Scientist: The target is a HicB family protein from Streptosporangiaceae: MNKTIKYVVTFENGRWVSRCPTGEVEGVGVAASLSQLERDLAEIHAWAWPESTPGVEFTFDLPEEVAGVVAEYSREKELAETHTKRAAELAVRAAKMLTSHWSEPDTARVMGLSKQRVHQLKVSA

The starting nanobody, numbered sequentially along its chain, is: EVQLVESGGGLVQPGGSLRLSCAASGYTSGISTMGWYRQAPGKGREFVAAIERNGLSSYADSVKGRFTISRDNSKNTVYLQMNSLRAEDTAVYYCAATLYDDPDYYYWGQGTQVTVSS

The two are predicted to dock like this:
């Protein structure tokens, strides 16, 4: 990954607002969308560092009224991703173990999967 | 097409000031970023400062604190206020602009000479 420049981003009066705390880009970026804000910042990066243009990295400083719910969502999303990864690992193990005893259709019924999915899991590395 | 015309260059003593202007004409509604590069004799072209339509800007480290870029969108003109000039600021200063729809293609002015000498 190429070097990035970090911006603190807030949501103010219906707009996204960026500040560069390290000073590589001066002024306050303002845009209705994060995509437009990123494009505006990337353009200045291309002008200033054409040989090795740094990427744009946002750090959000959200209003207190929404910061709590976003933090909780992020935590629950991370937990869900962890559980999804664990379930995927167990599905491979189970499909291989169960098909050593039973047919793929019977294994599929036990696991609550399609037989096509059981076959995919059985032959996976 | 975009055309860029620089003005304001000249001869100035160390510690002095100059203000460069660059007026754009042609397809000016498509311009996103304007700025300045400079080229001293025997050296490559180097970035000085840039400002996008909404005021975001960046400066080369060598000029930060001494030069100020500004922009008047109603006149399609960018300015470079150069204070505390030094001999190493001697160069041809080129105005440049990029468009929203093709940000990799730079339009260039013909340049204006800035000479800092006793």
């Amino acid at each position: 990954m190429n070097k990035t420049i970090k911006y603190v981003v807030t949501f103010e009066n219906g707009r996204w607002v960026s500040r560069c705390p390290t000073g590589e880009v001066e002024g306050v970026g303002v845009a209705a969308s994060l995509s437009q804000l990123e494009r505006d910042l990337a353009e200045i990066h291309a002008w200033a560092w054409p040989e090795s243009t740094p990427g744009v990295e946002f750090t959000f400083d959200l209003p207190e009224e929404v910061a709590g719910v976003v933090a909780e969502y992020s935590r629950e999303k991370e937990l869900a991703e962890t559980h999804t990864k664990r379930a995927a690992e167990l599905a491979v193990r189970a499909a291989k173990m169960l098909t050593s005893h039973w047919s793929e259709p019977d294994t599929a019924r036990v696991m609550g999967l399609s037989k096509q999915r059981v076959h995919q899991l059985k032959v996976s590395a | 097409e975009v055309q860029l015309v620089e003005s304001g260059g000249g001869l100035v003593q160390p510690g002095g000031s100059l203000r460069l202007s660059c007026a754009a004409s042609g397809y000016t509604s498509g311009i996103s970023t304007m700025g300045w590069y400079r080229q001293a004799p025997g050296k490559g072209r180097e970035f000085v400062a840039a400002i996008e339509r909404n005021g975001l800007s960046s400066y080369a480290d060598s000029v930060k604190g001494r030069f100020t870029i500004s922009r008047d969108n109603s006149k399609n003109t960018v300015y470079l206020q150069m204070n505390s000039l030094r001999a190493e600021d001697t160069a041809v200063y080129y105005c440049a602009a990029t468009l929203y729809d093709d940000p990799d293609y730079y339009y260039w002015g013909q340049g204006t000479q800035v000479t800092v000498s006793s």

Colleague: Every structure and outcome here comes from computation, not from measurement.

Scientist: The binder's Glu52, in CDR2, rests against the target's Ile44, near the like-charged Asp40. What's the likely effect of Glu52Leu?

Colleague: Likely no real change, so the start remains the working design. Leucine lies against both target residues, but the binder's Leu56 loses contact with Asp40, perhaps offsetting the relief from repulsion.

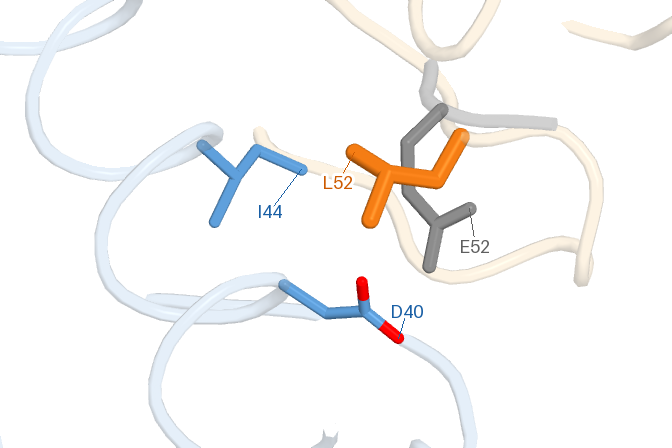
Glu52Leu beside target Asp40 and Ile44, with the old side chain gray, the new one orange and the target's residues blue. Here and below, any dashes link polar atoms that lie close in one sampled model; the description keeps to bonds found in a majority of the models.

Scientist: Ala50 in CDR2 and Thr98 and Tyr106 in CDR3 surround the target's Trp47, and Thr98 hydrogen-bonds to it and Glu43. Is Ala50Asp+Thr98Arg+Tyr106His a poorer binder?

Colleague: Yes, far poorer by prediction, with no reliable placement on the target. Crowding charges around a largely nonpolar ring may be costly, though no one mutation can be blamed.

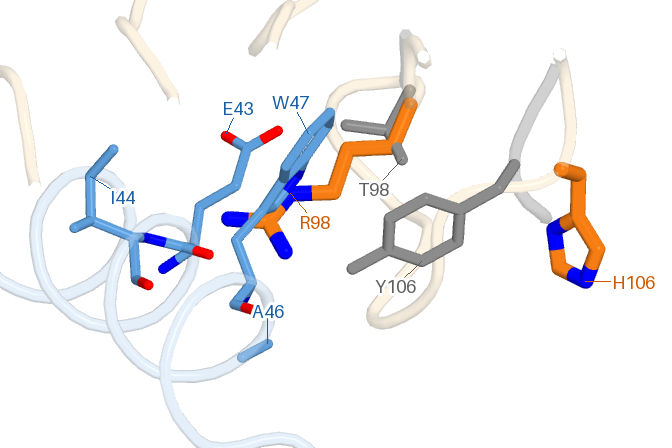
Thr98Arg+Tyr106His, overlaid on the earlier pose, near target Glu43, Ala46 and Trp47.

Scientist: Ser58 in CDR2 hydrogen-bonds to the backbone of the target's Glu24. Does Ser58His reduce affinity?

Colleague: Yes, predicted affinity drops sharply, and the pose becomes uncertain. A histidine ring may be too bulky for the space serine occupies.

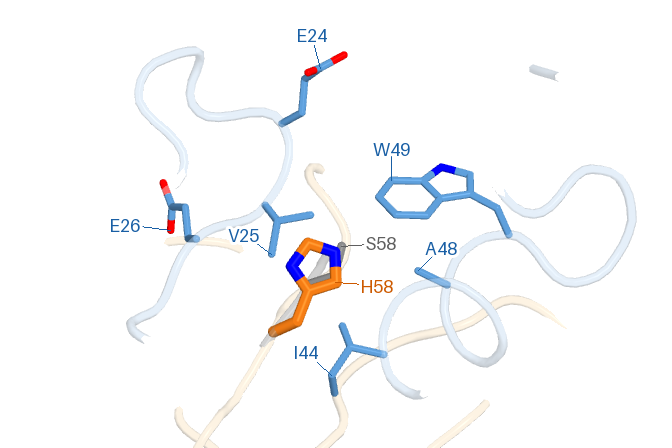
Ser58His near target Glu24, Ile44 and Ala48.

Scientist: Met34+Glu52+Ser58 is another set of positions: Met34 in CDR1 grazes the target's Trp47, Glu52 meets Ile44, and Ser58 bonds to Glu24. Is Met34Tyr+Glu52Ser+Ser58Phe a stronger binder?

Colleague: No, it is predicted to be weaker, without a dependable pose. A second ring at 58 fits the crowding idea, but the other mutations could contribute.

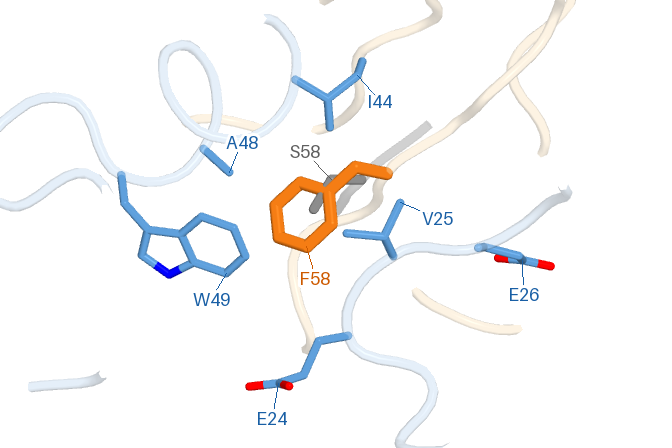
Ser58Phe near target Glu24, Ile44 and Ala48.

Scientist: Leu56 in CDR2 nestles among the target's Val25, Gly29, Asp40 and Leu41. Is Leu56His predicted to bind more strongly?

Colleague: No, it appears to bind much more weakly, and no clear arrangement emerges. This mostly nonpolar pocket probably suits a polar ring poorly.

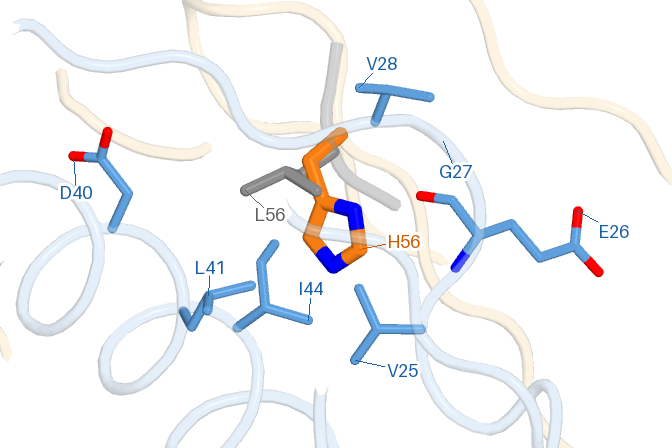
Leu56His, overlaid on the earlier pose, among target Val25, Val28, Asp40 and Leu41.

Scientist: Ser32 in CDR1 hydrogen-bonds to the target's Glu43, while Ile51 in CDR2 and Ala97 in CDR3 only brush Ile44 and Trp47, respectively. Which better describes Ser32Asn+Ile51Tyr+Ala97Gly, stronger or weaker?

Colleague: Much weaker, according to the prediction. The pose is too uncertain for contacts to explain it, though asparagine might disturb the bond to Glu43.

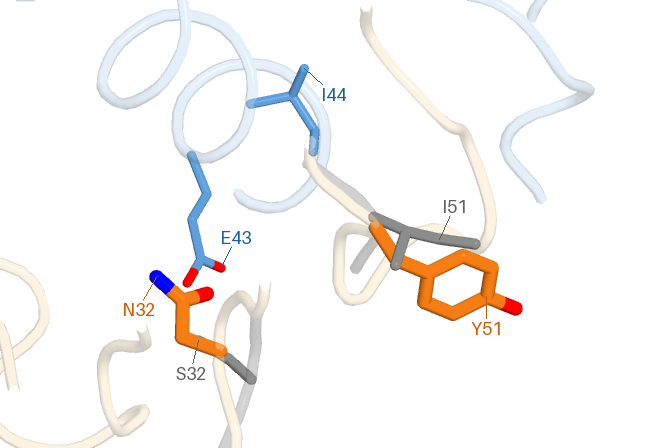
Ser32Asn+Ile51Tyr, overlaid on the earlier pose, near target Glu43 and Ile44.

Scientist: Thr33 in CDR1 bonds to the target's Glu43 and leans on Trp47, Gly55 skims Glu26, and Leu56 sits in its pocket. What's the likely effect of Thr33Asn+Gly55Asn+Leu56Phe?

Colleague: Likely a large loss in binding, with no trustworthy pose. Threonine offers both a hydroxyl and a methyl group, which asparagine cannot mimic, but the CDR2 mutations could matter as much.

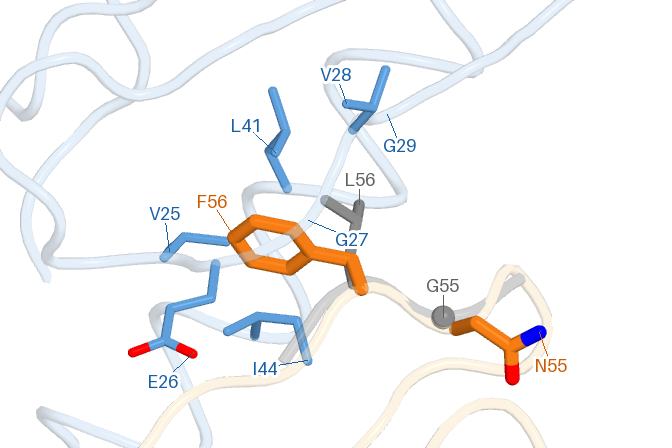
Gly55Asn+Leu56Phe, overlaid on the earlier pose, near target Val25, Glu26 and Leu41.

Scientist: Ala50 touches the target's Trp47, Gly55 lies just by Glu26, and Thr98 bonds to Glu43 and Trp47. Is Ala50Ile+Gly55Lys+Thr98Ile a poorer binder?

Colleague: Yes, it is modelled as far poorer and cannot be placed with confidence. Isoleucine lacks the hydroxyl of Thr98, and extra bulk at 50 may crowd Trp47, though neither effect is isolated.

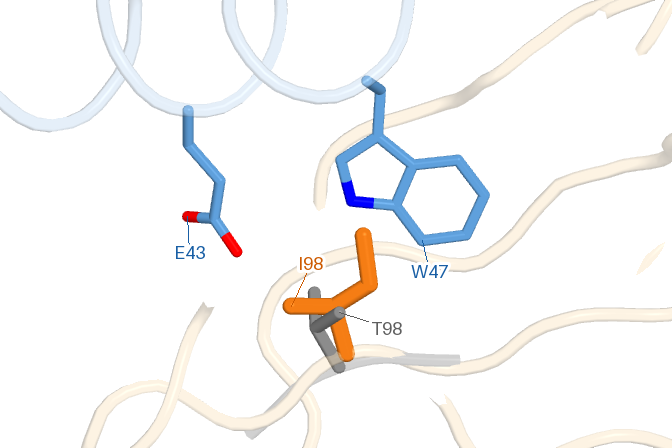
Thr98Ile, overlaid on the earlier pose, beside target Glu43 and Trp47.

Scientist: Tyr59 in CDR2 lies against the target's Glu26. Does Tyr59Ala reduce affinity?

Colleague: No, it raises predicted affinity, and this becomes the working design. Alanine makes no lasting contact, while the binder's Asn54 gains a hydrogen bond to Asp40. That bond also appears with Glu52Leu, without benefit, so the contacts don't fully explain the gain.

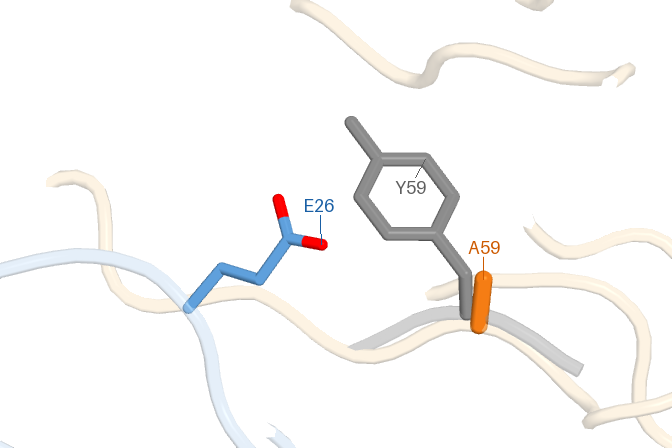
Tyr59Ala beside target Glu26.

Scientist: Leu56 now touches the target's Val25, Val28, Gly29, Asp40 and Leu41. Is Leu56Phe alone a stronger binder than the working design?

Colleague: No, it is predicted to be far weaker, with an unsettled pose. With these binder neighbours, the larger ring may not find room.

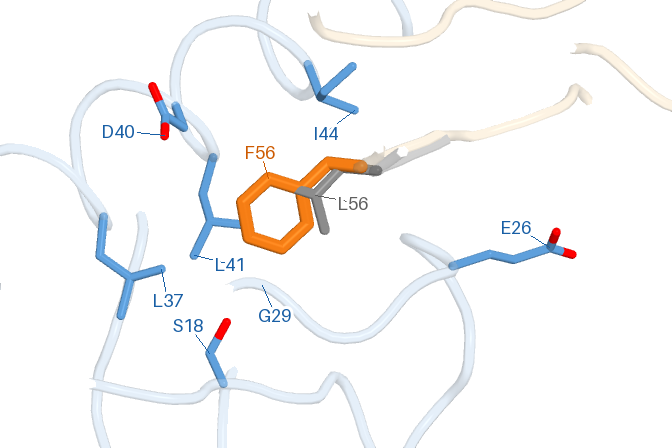
Leu56Phe near target Gly29, Asp40, Leu41 and Ile44.

Scientist: Ser32 still hydrogen-bonds to the target's Glu43. Is Ser32Ala predicted to bind more strongly?

Colleague: No, it appears to bind more weakly. Alanine has no steady contact, and although the binder's Thr33 gains packing against Glu43, that apparently cannot replace the hydroxyl's bond.

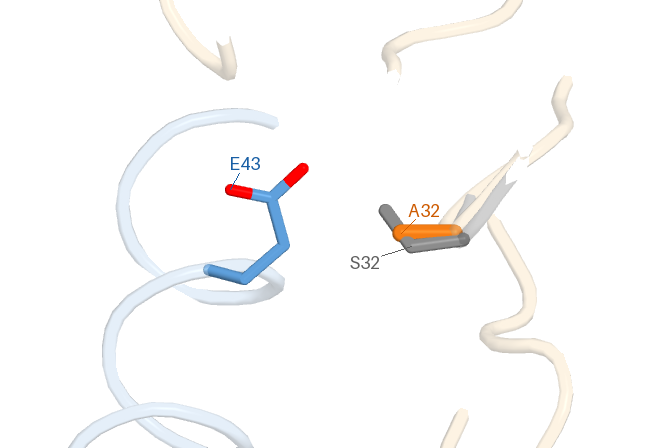
Ser32Ala beside target Glu43.

Scientist: Glu52 touches the target's Ile44 and bonds to its backbone, close to the acidic Asp40 and Glu43. Ser58 bonds to Glu24, and Ala96 in CDR3 meets Trp47. Is Glu52Tyr+Ser58Ala+Ala96Gly stronger or weaker?

Colleague: Much stronger in the prediction, so it is the new working design. Tyr52 hydrogen-bonds to Asp40 and lies across Asp40, Glu43 and Ile44. Ala58 and Gly96 make only faint contact, and the bonds from Asn54 to Asp40 and Thr98 to Trp47 disappear. Trading a repelled charge for a ring that both packs and bonds plausibly helps, but the credit belongs to the trio.

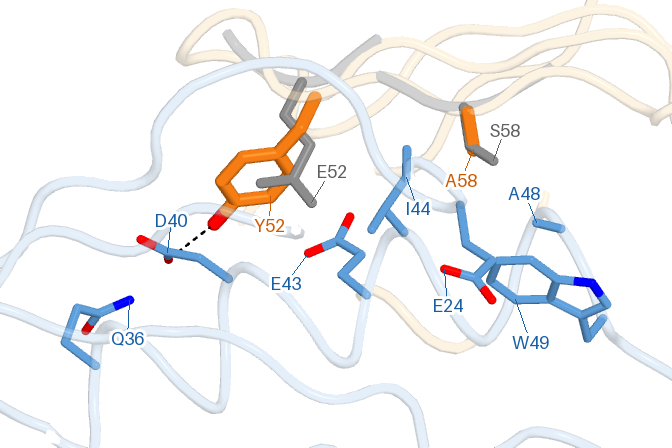
Glu52Tyr+Ser58Ala near target Glu24, Asp40, Glu43 and Ile44.

Scientist: Asn54 in CDR2 now just brushes the target's Gly29, Val30 and Asp40. Leu56 contacts Val25, Gly27, Val28, Gly29 and Leu41, and Tyr106 rests on Trp47. What's the likely effect of Asn54Ser+Leu56Phe+Tyr106Arg?

Colleague: Likely a gain in binding, and all three are carried forward. Phe56 keeps leucine's contacts and adds Asp40 and Ile44, while Ser54 grazes Val28. Arg106 stays against Trp47 and bonds to the backbone of Ala46, and Thr98 switches its hydrogen bond from Glu43 to Trp47. Since phenylalanine fares badly earlier, the changes at 52, 54 or 58 may make room for it, though its own contribution is unknown.

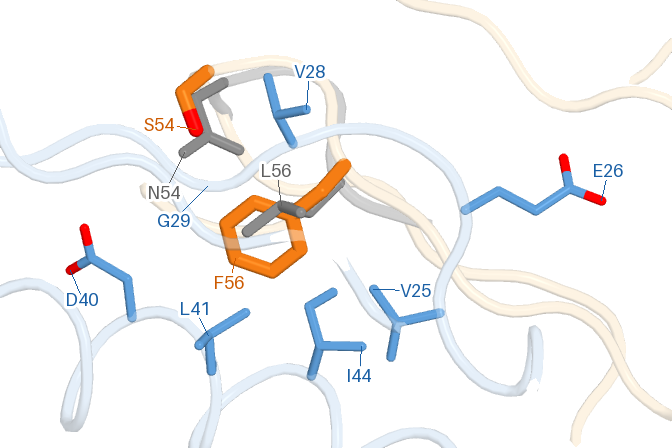
Asn54Ser+Leu56Phe near target Val25, Val28, Asp40, Leu41 and Ile44.

Scientist: Thr33 bonds to the target's Glu43 and touches Trp47, Tyr52 covers Asp40, Glu43 and Ile44, and Phe56 fills the pocket. Is Thr33Arg+Tyr52Val+Phe56Leu a poorer binder?

Colleague: Yes, far poorer as computed, with no convincing pose. Valine cannot reproduce tyrosine's bond or broad surface, and arginine may be too long at 33 despite the nearby acid.

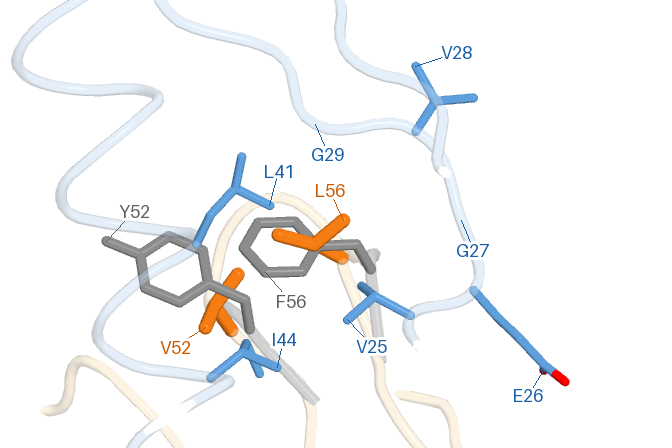
Tyr52Val+Phe56Leu near target Val25, Val28, Leu41 and Ile44.

Scientist: Ala50 sits against the target's Trp47, Ala97 hardly reaches it, and Phe56 spans the pocket from Val25 to Ile44. Does Ala50Thr+Phe56Trp+Ala97Gly reduce affinity?

Colleague: Yes, predicted affinity falls a long way. Yet Thr50 adds contact with Ile44, Trp56 trades Gly27 for Leu37, and Gly97 still grazes Trp47. These contacts don't explain the loss; overfilling is one possibility.

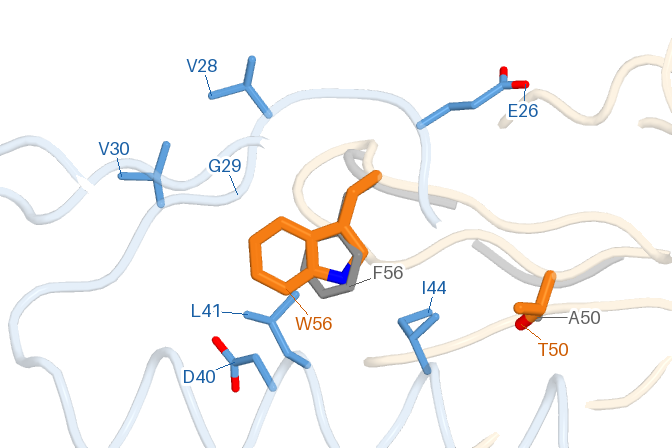
Ala50Thr+Phe56Trp near target Val28, Gly29, Leu41 and Ile44.

Scientist: Ser32 bonds to the target's Glu43, Pro103 in CDR3 lightly touches it, and Gly35 in CDR1 skims Trp47. Is Ser32Asn+Gly35Asp+Pro103Leu a stronger binder?

Colleague: No, it is predicted to be far weaker and has no reliable pose. Aspartate may force a charge beside Trp47, and losing Ser32 may cost again, but the effects cannot be separated.

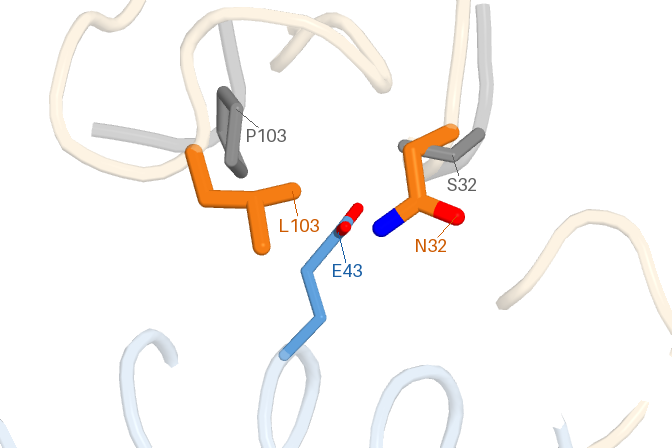
Ser32Asn+Pro103Leu, overlaid on the earlier pose, near target Glu43.

Scientist: Which design comes out best overall?

Colleague: The one carrying Glu52Tyr+Asn54Ser+Leu56Phe+Ser58Ala+Tyr59Ala+Ala96Gly+Tyr106Arg. It has a confidently modelled interface and is predicted to bind far better than the start: EVQLVESGGGLVQPGGSLRLSCAASGYTSGISTMGWYRQAPGKGREFVAAIYRSGFSAAADSVKGRFTISRDNSKNTVYLQMNSLRAEDTAVYYCGATLYDDPDYRYWGQGTQVTVSS

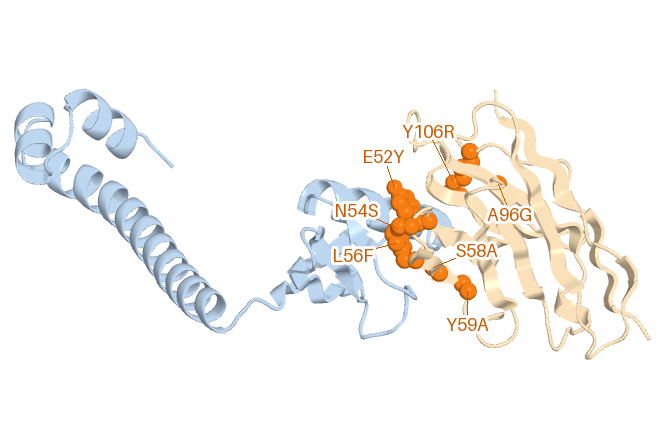
The final complex, with the target pale blue, the binder pale orange and side chains that differ from the start as orange spheres.

Scientist: What does this target want from a binder?

Colleague: The predictions favor enclosing the target's Trp47 with the framework's Tyr37, Phe47 and Trp108, a small Ala50, and Thr33, Thr98 and Arg106. Tyr37 and Arg106 also bond to the target's backbone. Its Glu43 suits short hydroxyl side chains at binder positions 32 and 33, and the patch around Asp40 and Ile44 suits tyrosine at 52. The pocket by Val25, Val28 and Leu41 takes a nonpolar residue at 56, with phenylalanine favored only in the remodelled CDR2. Beside it, the binder's Ser57 pairs backbone to backbone with Glu26, and small residues do well at 58 and 59.

The predictions disfavor histidine at 56, rings at 58 and removing the hydroxyl at 32. On less direct evidence, from combined mutations, they also argue against tryptophan at 56, replacing Thr33 or Thr98, and adding bulk or charge at 35 or 50.